The target is a MerR family transcriptional regulator from Comamonadaceae.

Target sequence: MSATADWTWLDAQRAVGEAELAQMCELSLAEVGELVDYGALMPRETEPRQFSAACIAPLREAVRLRRHYDLDLFTVSLILGYLQRIMQLEQQLRGLQAHVPHPHELPREGPGGWREPHA

Starting nanobody sequence: QVQLQESGGGLVQAGGSLRLSCAASERNSSIDFMGWFRQGPGKEREFAAAISTSDGSTYYADSVKGRFTISRDNDKNTVYLQMNSLKPDDTAVYYCAAKAKGETFNVLIAELYNYWGQGTQVTVSS

Backbone model:
């Protein structure tokens, strides 16, 4: 239950510039621009352009996969989208778990008991 | 909570044009993108186009770029998809979708869109 500051939450509140994003994700500025053109990265409404730091971890993973499998940037754009979906679902799961003050592995431990099949 | 209603689908000859409309039931400042996805016979739903509600930036799948134009009216409750130079491969159910403002940074993935219309059929005959 330690409320370790979720790196995702901190990253979502923090912004990074285009050059920093490119450097941290091992991309050229042109490649960052192509990802923006595909709609895979969304700059914030600021000048100069800034991006949510929450995109850094999934983008680094997508770039790692690109290098390993020799993927083009459009495929990287799709992978990035699904990684972001995974992050969303993990956040939702953590939120649901936080609303269960007495969590146990078995959902029916009361008088009505339920039998779990042994494998 | 946002209701989306598509209209404008129908049958059109190859090379023709069609304009789809998507009306949102209410203004909602929490929506940051509206767009169109399509699903052809025997295919998965795929991204076609999207428009930002904040700055009007537009995004297109490569398969429709140069032929389709997404736009939005001044009241920002309605988006349009102008489809020109239609091909039989454009035959699909077209779905309007809206994505809520948040930390999402990708418009390509259907799973990131929160609200969906019922779809309108577009059929392109030869």
């Amino acid at each position: 239950m330690s409320a370790t500051a979720d790196w995702t939450w901190l990253d979502a509140q923090r912004a990074v510039g285009e050059a920093e994003l490119a450097q941290m994700c091992e991309l050229s500025l042109a490649e960052v621009g192509e990802l923006v053109d595909y709609g895979a990265l969304m700059p914030r409404e600021t000048e100069p352009r800034q991006f949510s730091a929450a995109c850094i971890a999934p983008l680094r993973e997508a770039v790692r996969l690109r290098r390993h499998y020799d993927l083009d940037l459009f495929t990287v754009s799709l992978i990035l989208g699904y990684l972001q979906r995974i992050m969303q679902l993990e956040q939702q799961l953590r939120g649901l778990q936080a609303h269960v003050p007495h969590p146990h592995e078995l959902p029916r431990e009361g008088p009505g008991g339920w039998r779990e099949p042994h494998a | 909570q946002v209701q989306l209603q598509e209209s404008g689908g129908g049958l059109v000859q190859a090379g023709g044009s069609l304009r789809l409309s998507c009306a949102a039931s209410e203004r909602n400042s929490s929506i940051d993108f509206m767009g169109w996805f399509r699903q052809g016979p025997g295919k998965e739903r795929e991204f076609a186009a999207a428009i930002s509600t904040s700055d009007g930036s537009t995004y297109y799948a490569d398969s429709v770029k140069g032929r389709f134009t997404i736009s939005r009216d001044n009241d920002k409750n309605t988006v349009y998809l102008q489809m020109n130079s239609l091909k039989p491969d454009d035959t699909a159910v077209y779905y309007c979708a809206a994505k809520a403002k948040g930390e999402t940074f990708n418009v390509l993935i259907a799973e990131l869109y929160n609200y969906w219309g019922q779809g309108t059929q577009v059929t392109v005959s030869s």

All structures and changes in binding described here are computed by a model, not measured.

## Design 1: E111D

E111D, in the binder's CDR3 (residues are numbered sequentially along each chain), is predicted to be tolerated. Glutamate rests against target Y82, whereas the shorter aspartate only grazes target R85. Binder S54 also loses its hydrogen bond to target E45. Neither contact appears essential, and the starting nanobody remains the parent sequence.

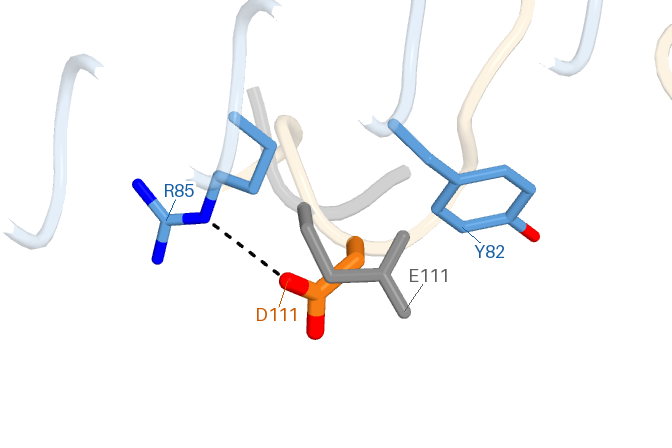
E111D is shown near target Y82 and R85, with the old side chain in gray, the new one in orange and target residues in blue. Here and below, any dashes link polar atoms that lie close in one sampled model; only those that persist from model to model count as bonds in the text.

## Design 2: S54L

The CDR2 substitution S54L is predicted to be neutral. Leucine cannot form serine's hydrogen bond to target E45 and finds no lasting contact of its own, while binder Y59 gains contacts with target D37 and Y38. These changes may offset each other, or both may be minor. Serine is retained.

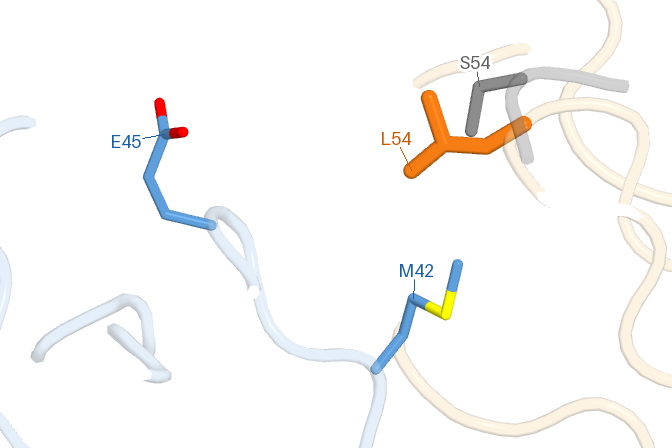
S54L is shown with target M42 and E45.

## Design 3: L108Y

L108Y, in CDR3, is predicted to be damaging and is not adopted. Leucine lies against S77 and L78 on a target helix. The tyrosine variant cannot be placed reliably, so its contacts are unknown, but a bulky ring with a polar tip may fit this surface less well than a compact aliphatic group.

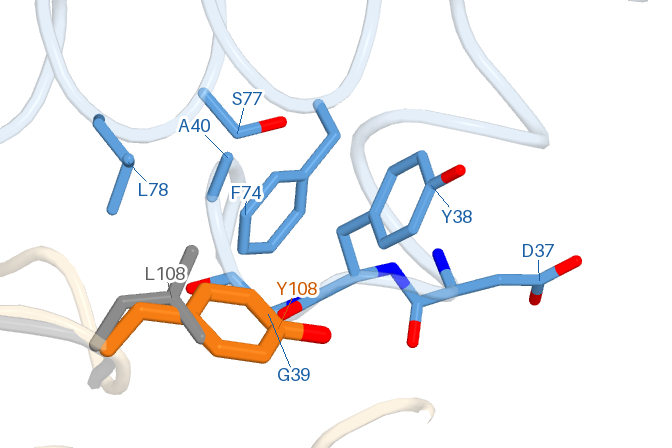
L108Y is overlaid on the parent pose, near target Y38, F74, S77 and L78.

## Design 4: L108K

At the same position, L108K is predicted to be severely damaging. The model gives no dependable binding geometry for this variant. Lysine would bring a charge to the site where leucine meets target S77 and L78, and removing water from an unpaired charge is a plausible cost. The parent sequence keeps leucine.

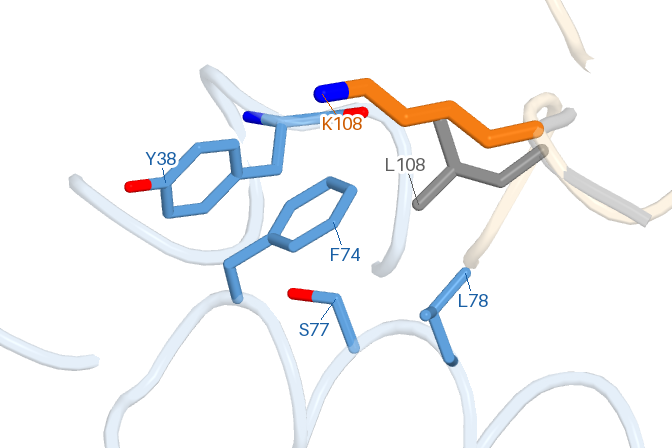
L108K is superimposed on the parent pose beside target Y38, F74, S77 and L78.

## Design 5: S54G

Predicted binding is essentially unchanged by S54G. Removing the side chain eliminates the hydrogen bond to target E45 and leaves this CDR2 position without a stable target contact. No compensating contact appears elsewhere, which suggests that the bond contributes little. The substitution is not carried forward.

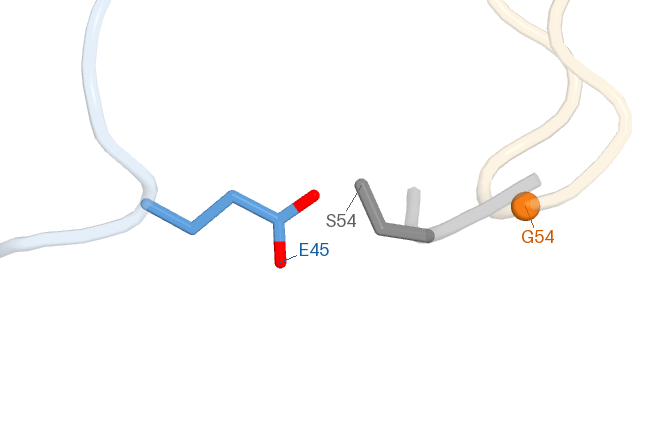
S54G is shown with target E45.

## Design 6: S54D

S54D is predicted to be tolerated, with no gain over the parent sequence. Aspartate gives up the hydrogen bond to target E45 and makes no persistent contact in its place. Because hydrophobic, minimal and acidic replacements all perform much like serine, binder position 54 is probably peripheral. Serine stays.

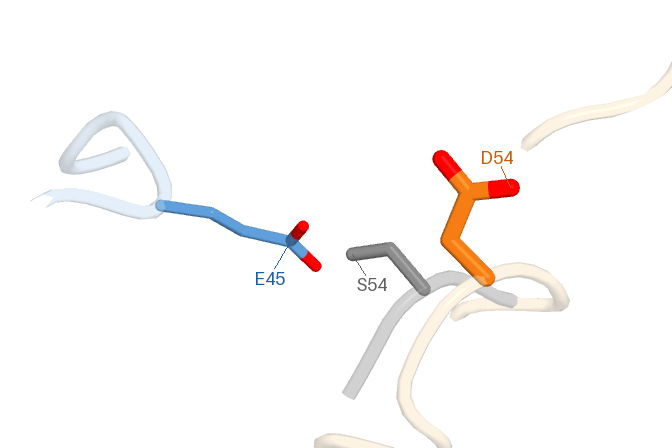
S54D is drawn alongside target E45.

## Design 7: F105Y

The model predicts a neutral effect for F105Y in CDR3. Phenylalanine contacts target L41, M42, C55, L80 and Q84, and its backbone forms hydrogen bonds with the L41 backbone and with Q84. Tyrosine retains only the M42 contact.

Elsewhere, binder S54 and E103 lose their hydrogen bonds to target E45 and Q84, respectively, and binder V107 separates from target M42. The contacts do not explain why these losses cost so little. The parent sequence is unchanged.

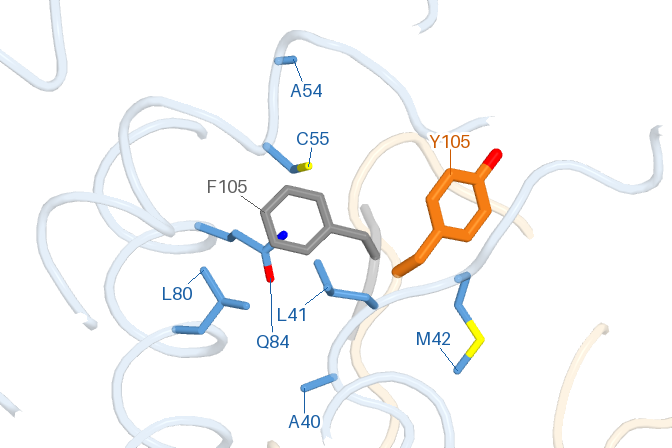
F105Y is shown among target L41, M42, C55, L80 and Q84.

## Design 8: T104I

A damaging effect is predicted for T104I, and threonine is kept. This CDR3 residue sits against target Q84, but the isoleucine variant has no trustworthy placement for comparison. Isoleucine preserves the branching of threonine while adding bulk and removing the hydroxyl, so a small polar residue may better suit the neighboring glutamine or the shape of the loop.

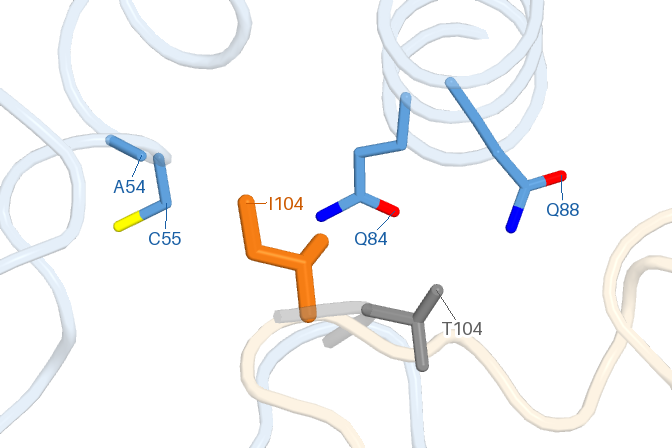
T104I is shown with target A54, C55, Q84 and Q88.

## Design 9: N106D

N106D is predicted to be strongly damaging and is discarded. In CDR3, asparagine fits against target A40 and G81 and forms a hydrogen bond to the backbone of target S77. The variant's pose is uncertain. Aspartate is similar in size but is charged and lacks the amide donor, so it probably cannot satisfy a backbone carbonyl as asparagine can.

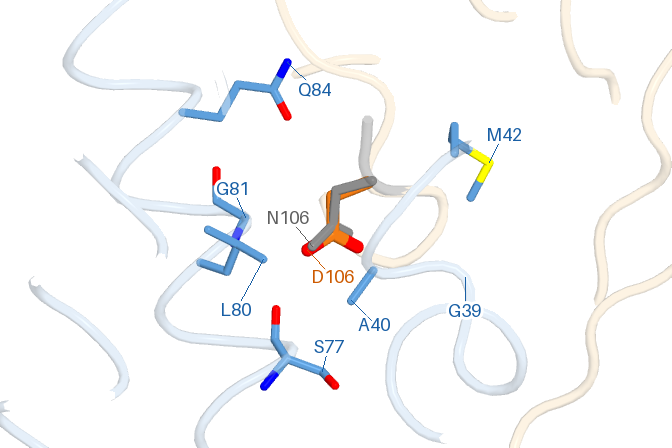
N106D is overlaid on the parent pose, with target A40, S77, L80 and G81 nearby.

## Design 10: F105V

F105V is predicted to be advantageous. Valine contacts only target Q84, giving up phenylalanine's backbone hydrogen bonds and its contacts with target L41, M42, C55 and L80. Also lost are the hydrogen bonds from binder S54 to target E45 and from binder E103 to target Q84, along with the contact between binder N106 and target A40.

These losses do not account for the gain. One possibility is that a smaller, branched residue lets CDR3 settle more favorably against the target. The F105V variant becomes the parent sequence.

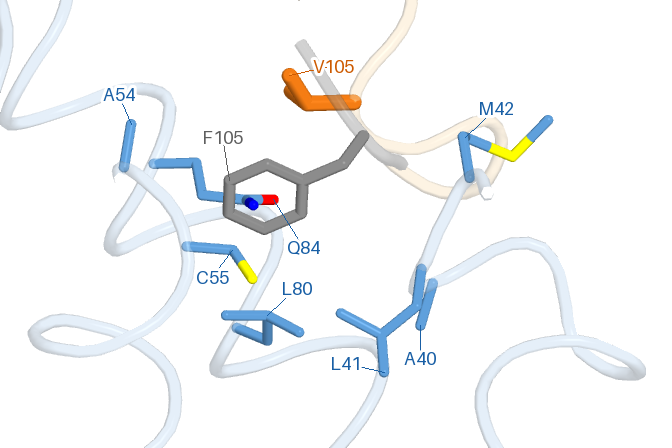
F105V is shown among target L41, M42, C55, L80 and Q84.

## Design 11: L108Y on the F105V background

With V105 in place, L108Y is predicted to be severely damaging. Leucine in this parent sequence touches target F74 as well as S77 and L78, while the tyrosine variant again lacks a reliable pose. The penalty is larger than in design 3, possibly because leucine now fits this hydrophobic patch more closely and leaves less room for a ring. Leucine is retained.

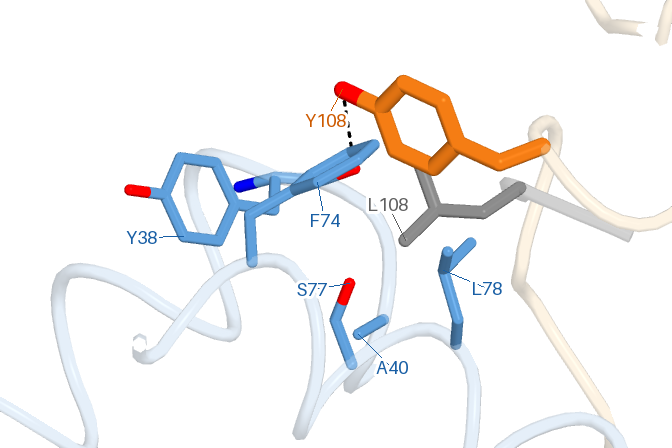
L108Y is shown with target Y38, A40, F74, S77 and L78.

## Design 12: I109K

The prediction for I109K in CDR3 is highly damaging. Isoleucine covers target L78, G81 and Y82, a largely nonpolar stretch of helix where glycine allows a close approach. No convincing complex emerges with lysine, whose charge is probably ill suited to that surface. The substitution is dropped.

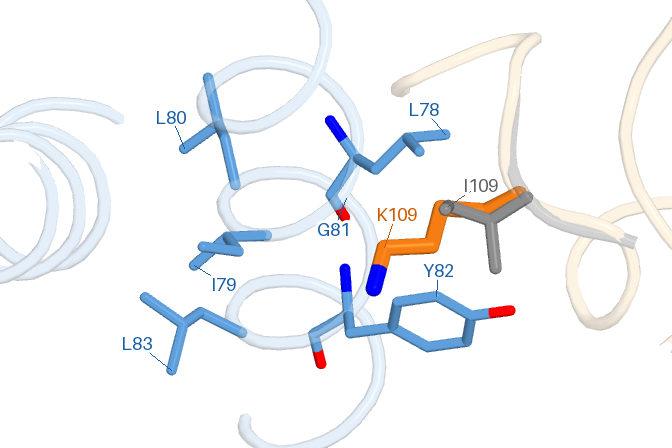
I109K is placed on the parent pose next to target L78, G81 and Y82.

## Design 13: Y59F

Removing a hydroxyl from CDR2 through Y59F is predicted to be damaging. Tyrosine contacts target Y38 and G39, and phenylalanine keeps both while adding target D37 and M42. In CDR3, however, binder V105 shifts from target Q84 to M42, and binder V107 loses its own contact with M42. The added local packing may therefore come at the expense of how CDR3 sits. Tyrosine remains in the parent sequence.

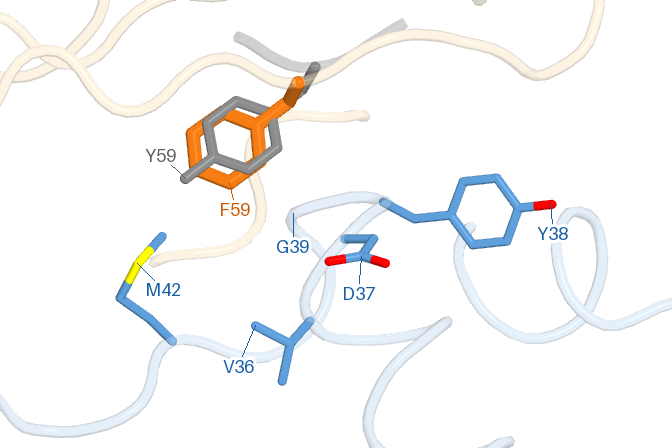
Y59F is shown with target D37, Y38, G39 and M42.

## Design 14: L108G

L108G is predicted to be very damaging and is not kept. Glycine has no side chain to replace leucine against target F74, S77 and L78, and the variant's binding mode is unresolved. Together with the tyrosine and lysine results, this suggests that the site needs to be filled by a nonpolar group of about leucine's size.

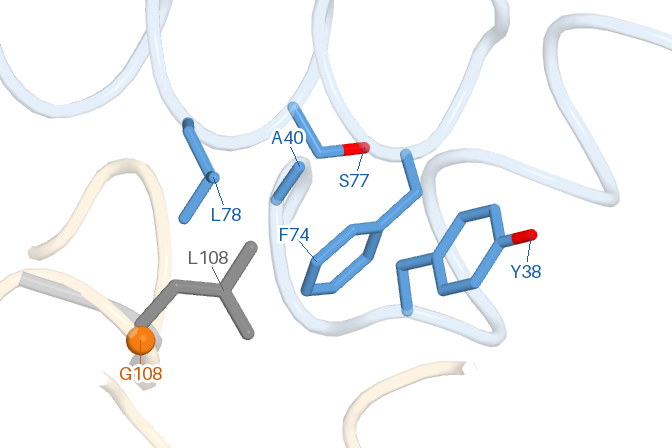
L108G is superimposed on the parent pose near target F74, S77 and L78.

## Design 15: E111L

The model predicts E111L to be strongly damaging. Glutamate lies against target Y82, which leucine only brushes. Reduced packing alone is an unlikely cause, since aspartate also loses that contact and is tolerated, albeit in the earlier parent sequence. An acidic or at least polar residue may be what matters here, perhaps because target R85 is nearby. Glutamate is retained.

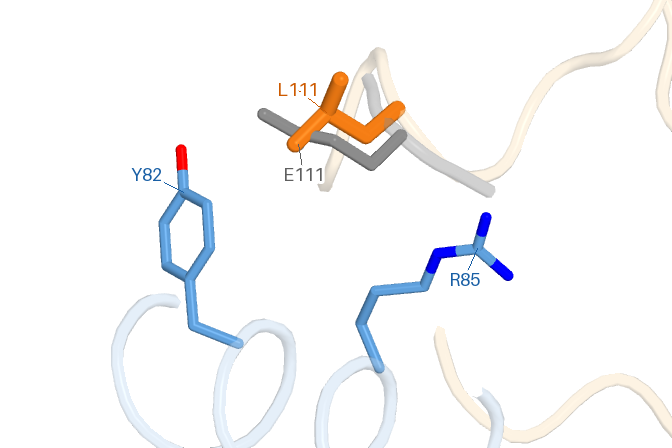
E111L is drawn with target Y82 and R85.

## Design 16: Y59D

Y59D is predicted to have a severely damaging effect, leaving the parent sequence as it is. The substitution removes the ring that meets target Y38 and G39, and the new contacts cannot be assigned with confidence. Aspartate could also be repelled by target D37. Since phenylalanine carries a smaller penalty, both the ring and the hydroxyl of tyrosine appear to contribute.

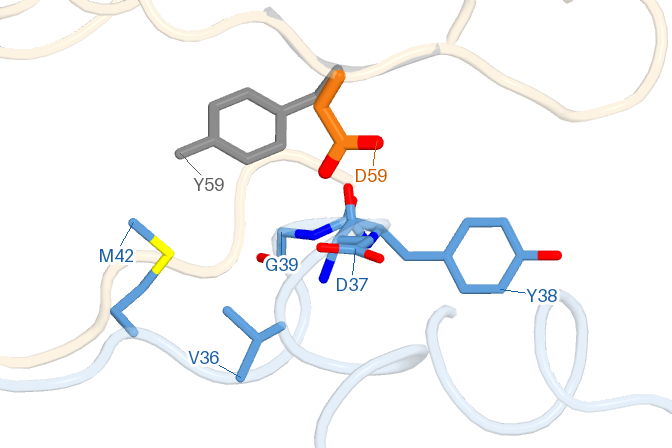
Y59D is overlaid on the parent pose beside target D37, Y38, G39 and M42.

## Design 17: L112F

An advantageous effect is predicted for L112F in CDR3. Leucine contacts only target R85, whereas phenylalanine reaches both Q84 and R85. A flat aromatic ring can lie along the long side chains of glutamine and arginine, and this broader coverage of the helix plausibly explains the gain. L112F joins F105V in the parent sequence.

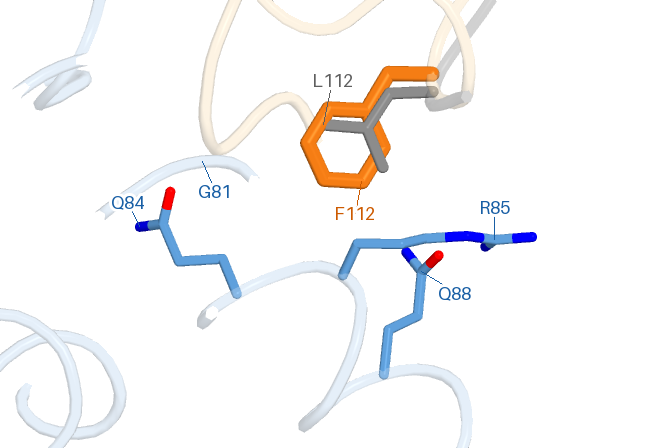
L112F is shown with target G81, Q84, R85 and Q88.

## Design 18: N106I

N106I is predicted to be highly damaging and is not adopted. Asparagine in the parent sequence still bonds to the backbone of target S77 and rests on target G81. The variant cannot be positioned with confidence, but an isoleucine side chain has no means of making that bond. The similar outcomes for aspartate and isoleucine point to a specific need for the amide.

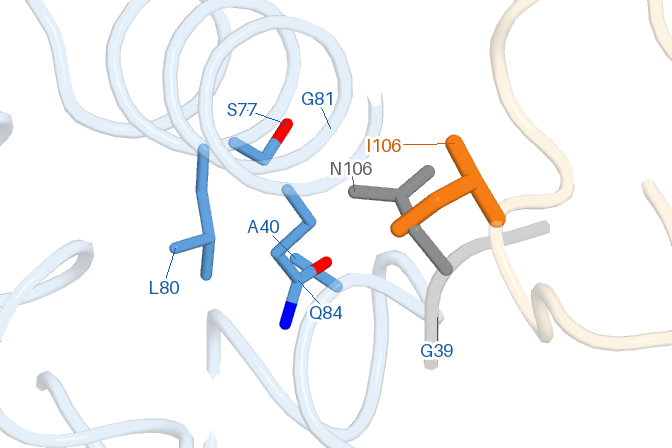
N106I is shown with target A40, S77, L80 and G81.

## Final design and target preferences

The best design is F105V+L112F, which is predicted to bind far better than the starting nanobody. Its interface is modelled with moderate confidence.

Final sequence: QVQLQESGGGLVQAGGSLRLSCAASERNSSIDFMGWFRQGPGKEREFAAAISTSDGSTYYADSVKGRFTISRDNDKNTVYLQMNSLKPDDTAVYYCAAKAKGETVNVLIAEFYNYWGQGTQVTVSS

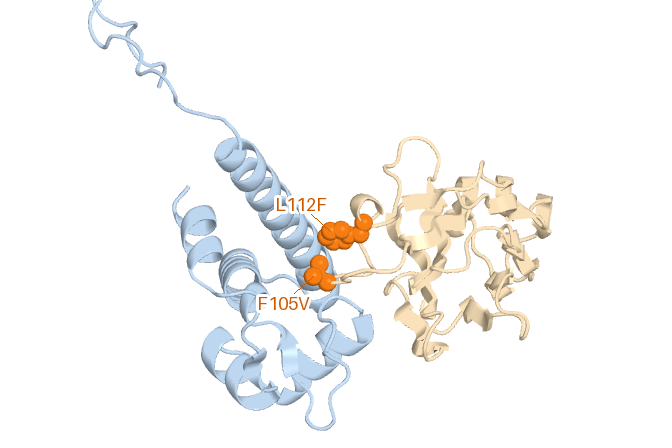
The final complex is shown with the target in pale blue, the binder in pale orange and the side chains of F105V+L112F as orange spheres.

The predictions favor a binder whose CDR3 covers the helical target surface from F74 to R85. The central positions call for an asparagine at 106 to bond with the target S77 backbone, a leucine at 108 against target F74, S77 and L78, and a nonpolar residue such as isoleucine at 109 against target L78, G81 and Y82. Around them, compact valine is preferred to an aromatic residue at binder position 105, and phenylalanine is preferred to leucine at 112, where it spans target Q84 and R85. An acidic residue is favored at binder position 111, as is tyrosine at 59 beside target Y38 and G39.

Other modelled contacts are untested by substitution. Binder V107 forms a backbone hydrogen bond with target G39 and, like binder F33, touches target M42. In the binder framework, A61 and D62 meet target F74, and D62 also bonds to target Y38 while lying near the like charge of target D72.

Binder position 54 accepts varied side chains without predicted benefit. The predictions argue against lysine at 108 or 109, tyrosine or glycine at 108, loss of the amide at 106, replacement of tyrosine at 59, and aliphatic substitutes for the polar residues at 104 and 111. They also caution against judging a design by how many contacts it makes, since F105V is favored despite losing contacts and Y59F is disfavored despite gaining them locally.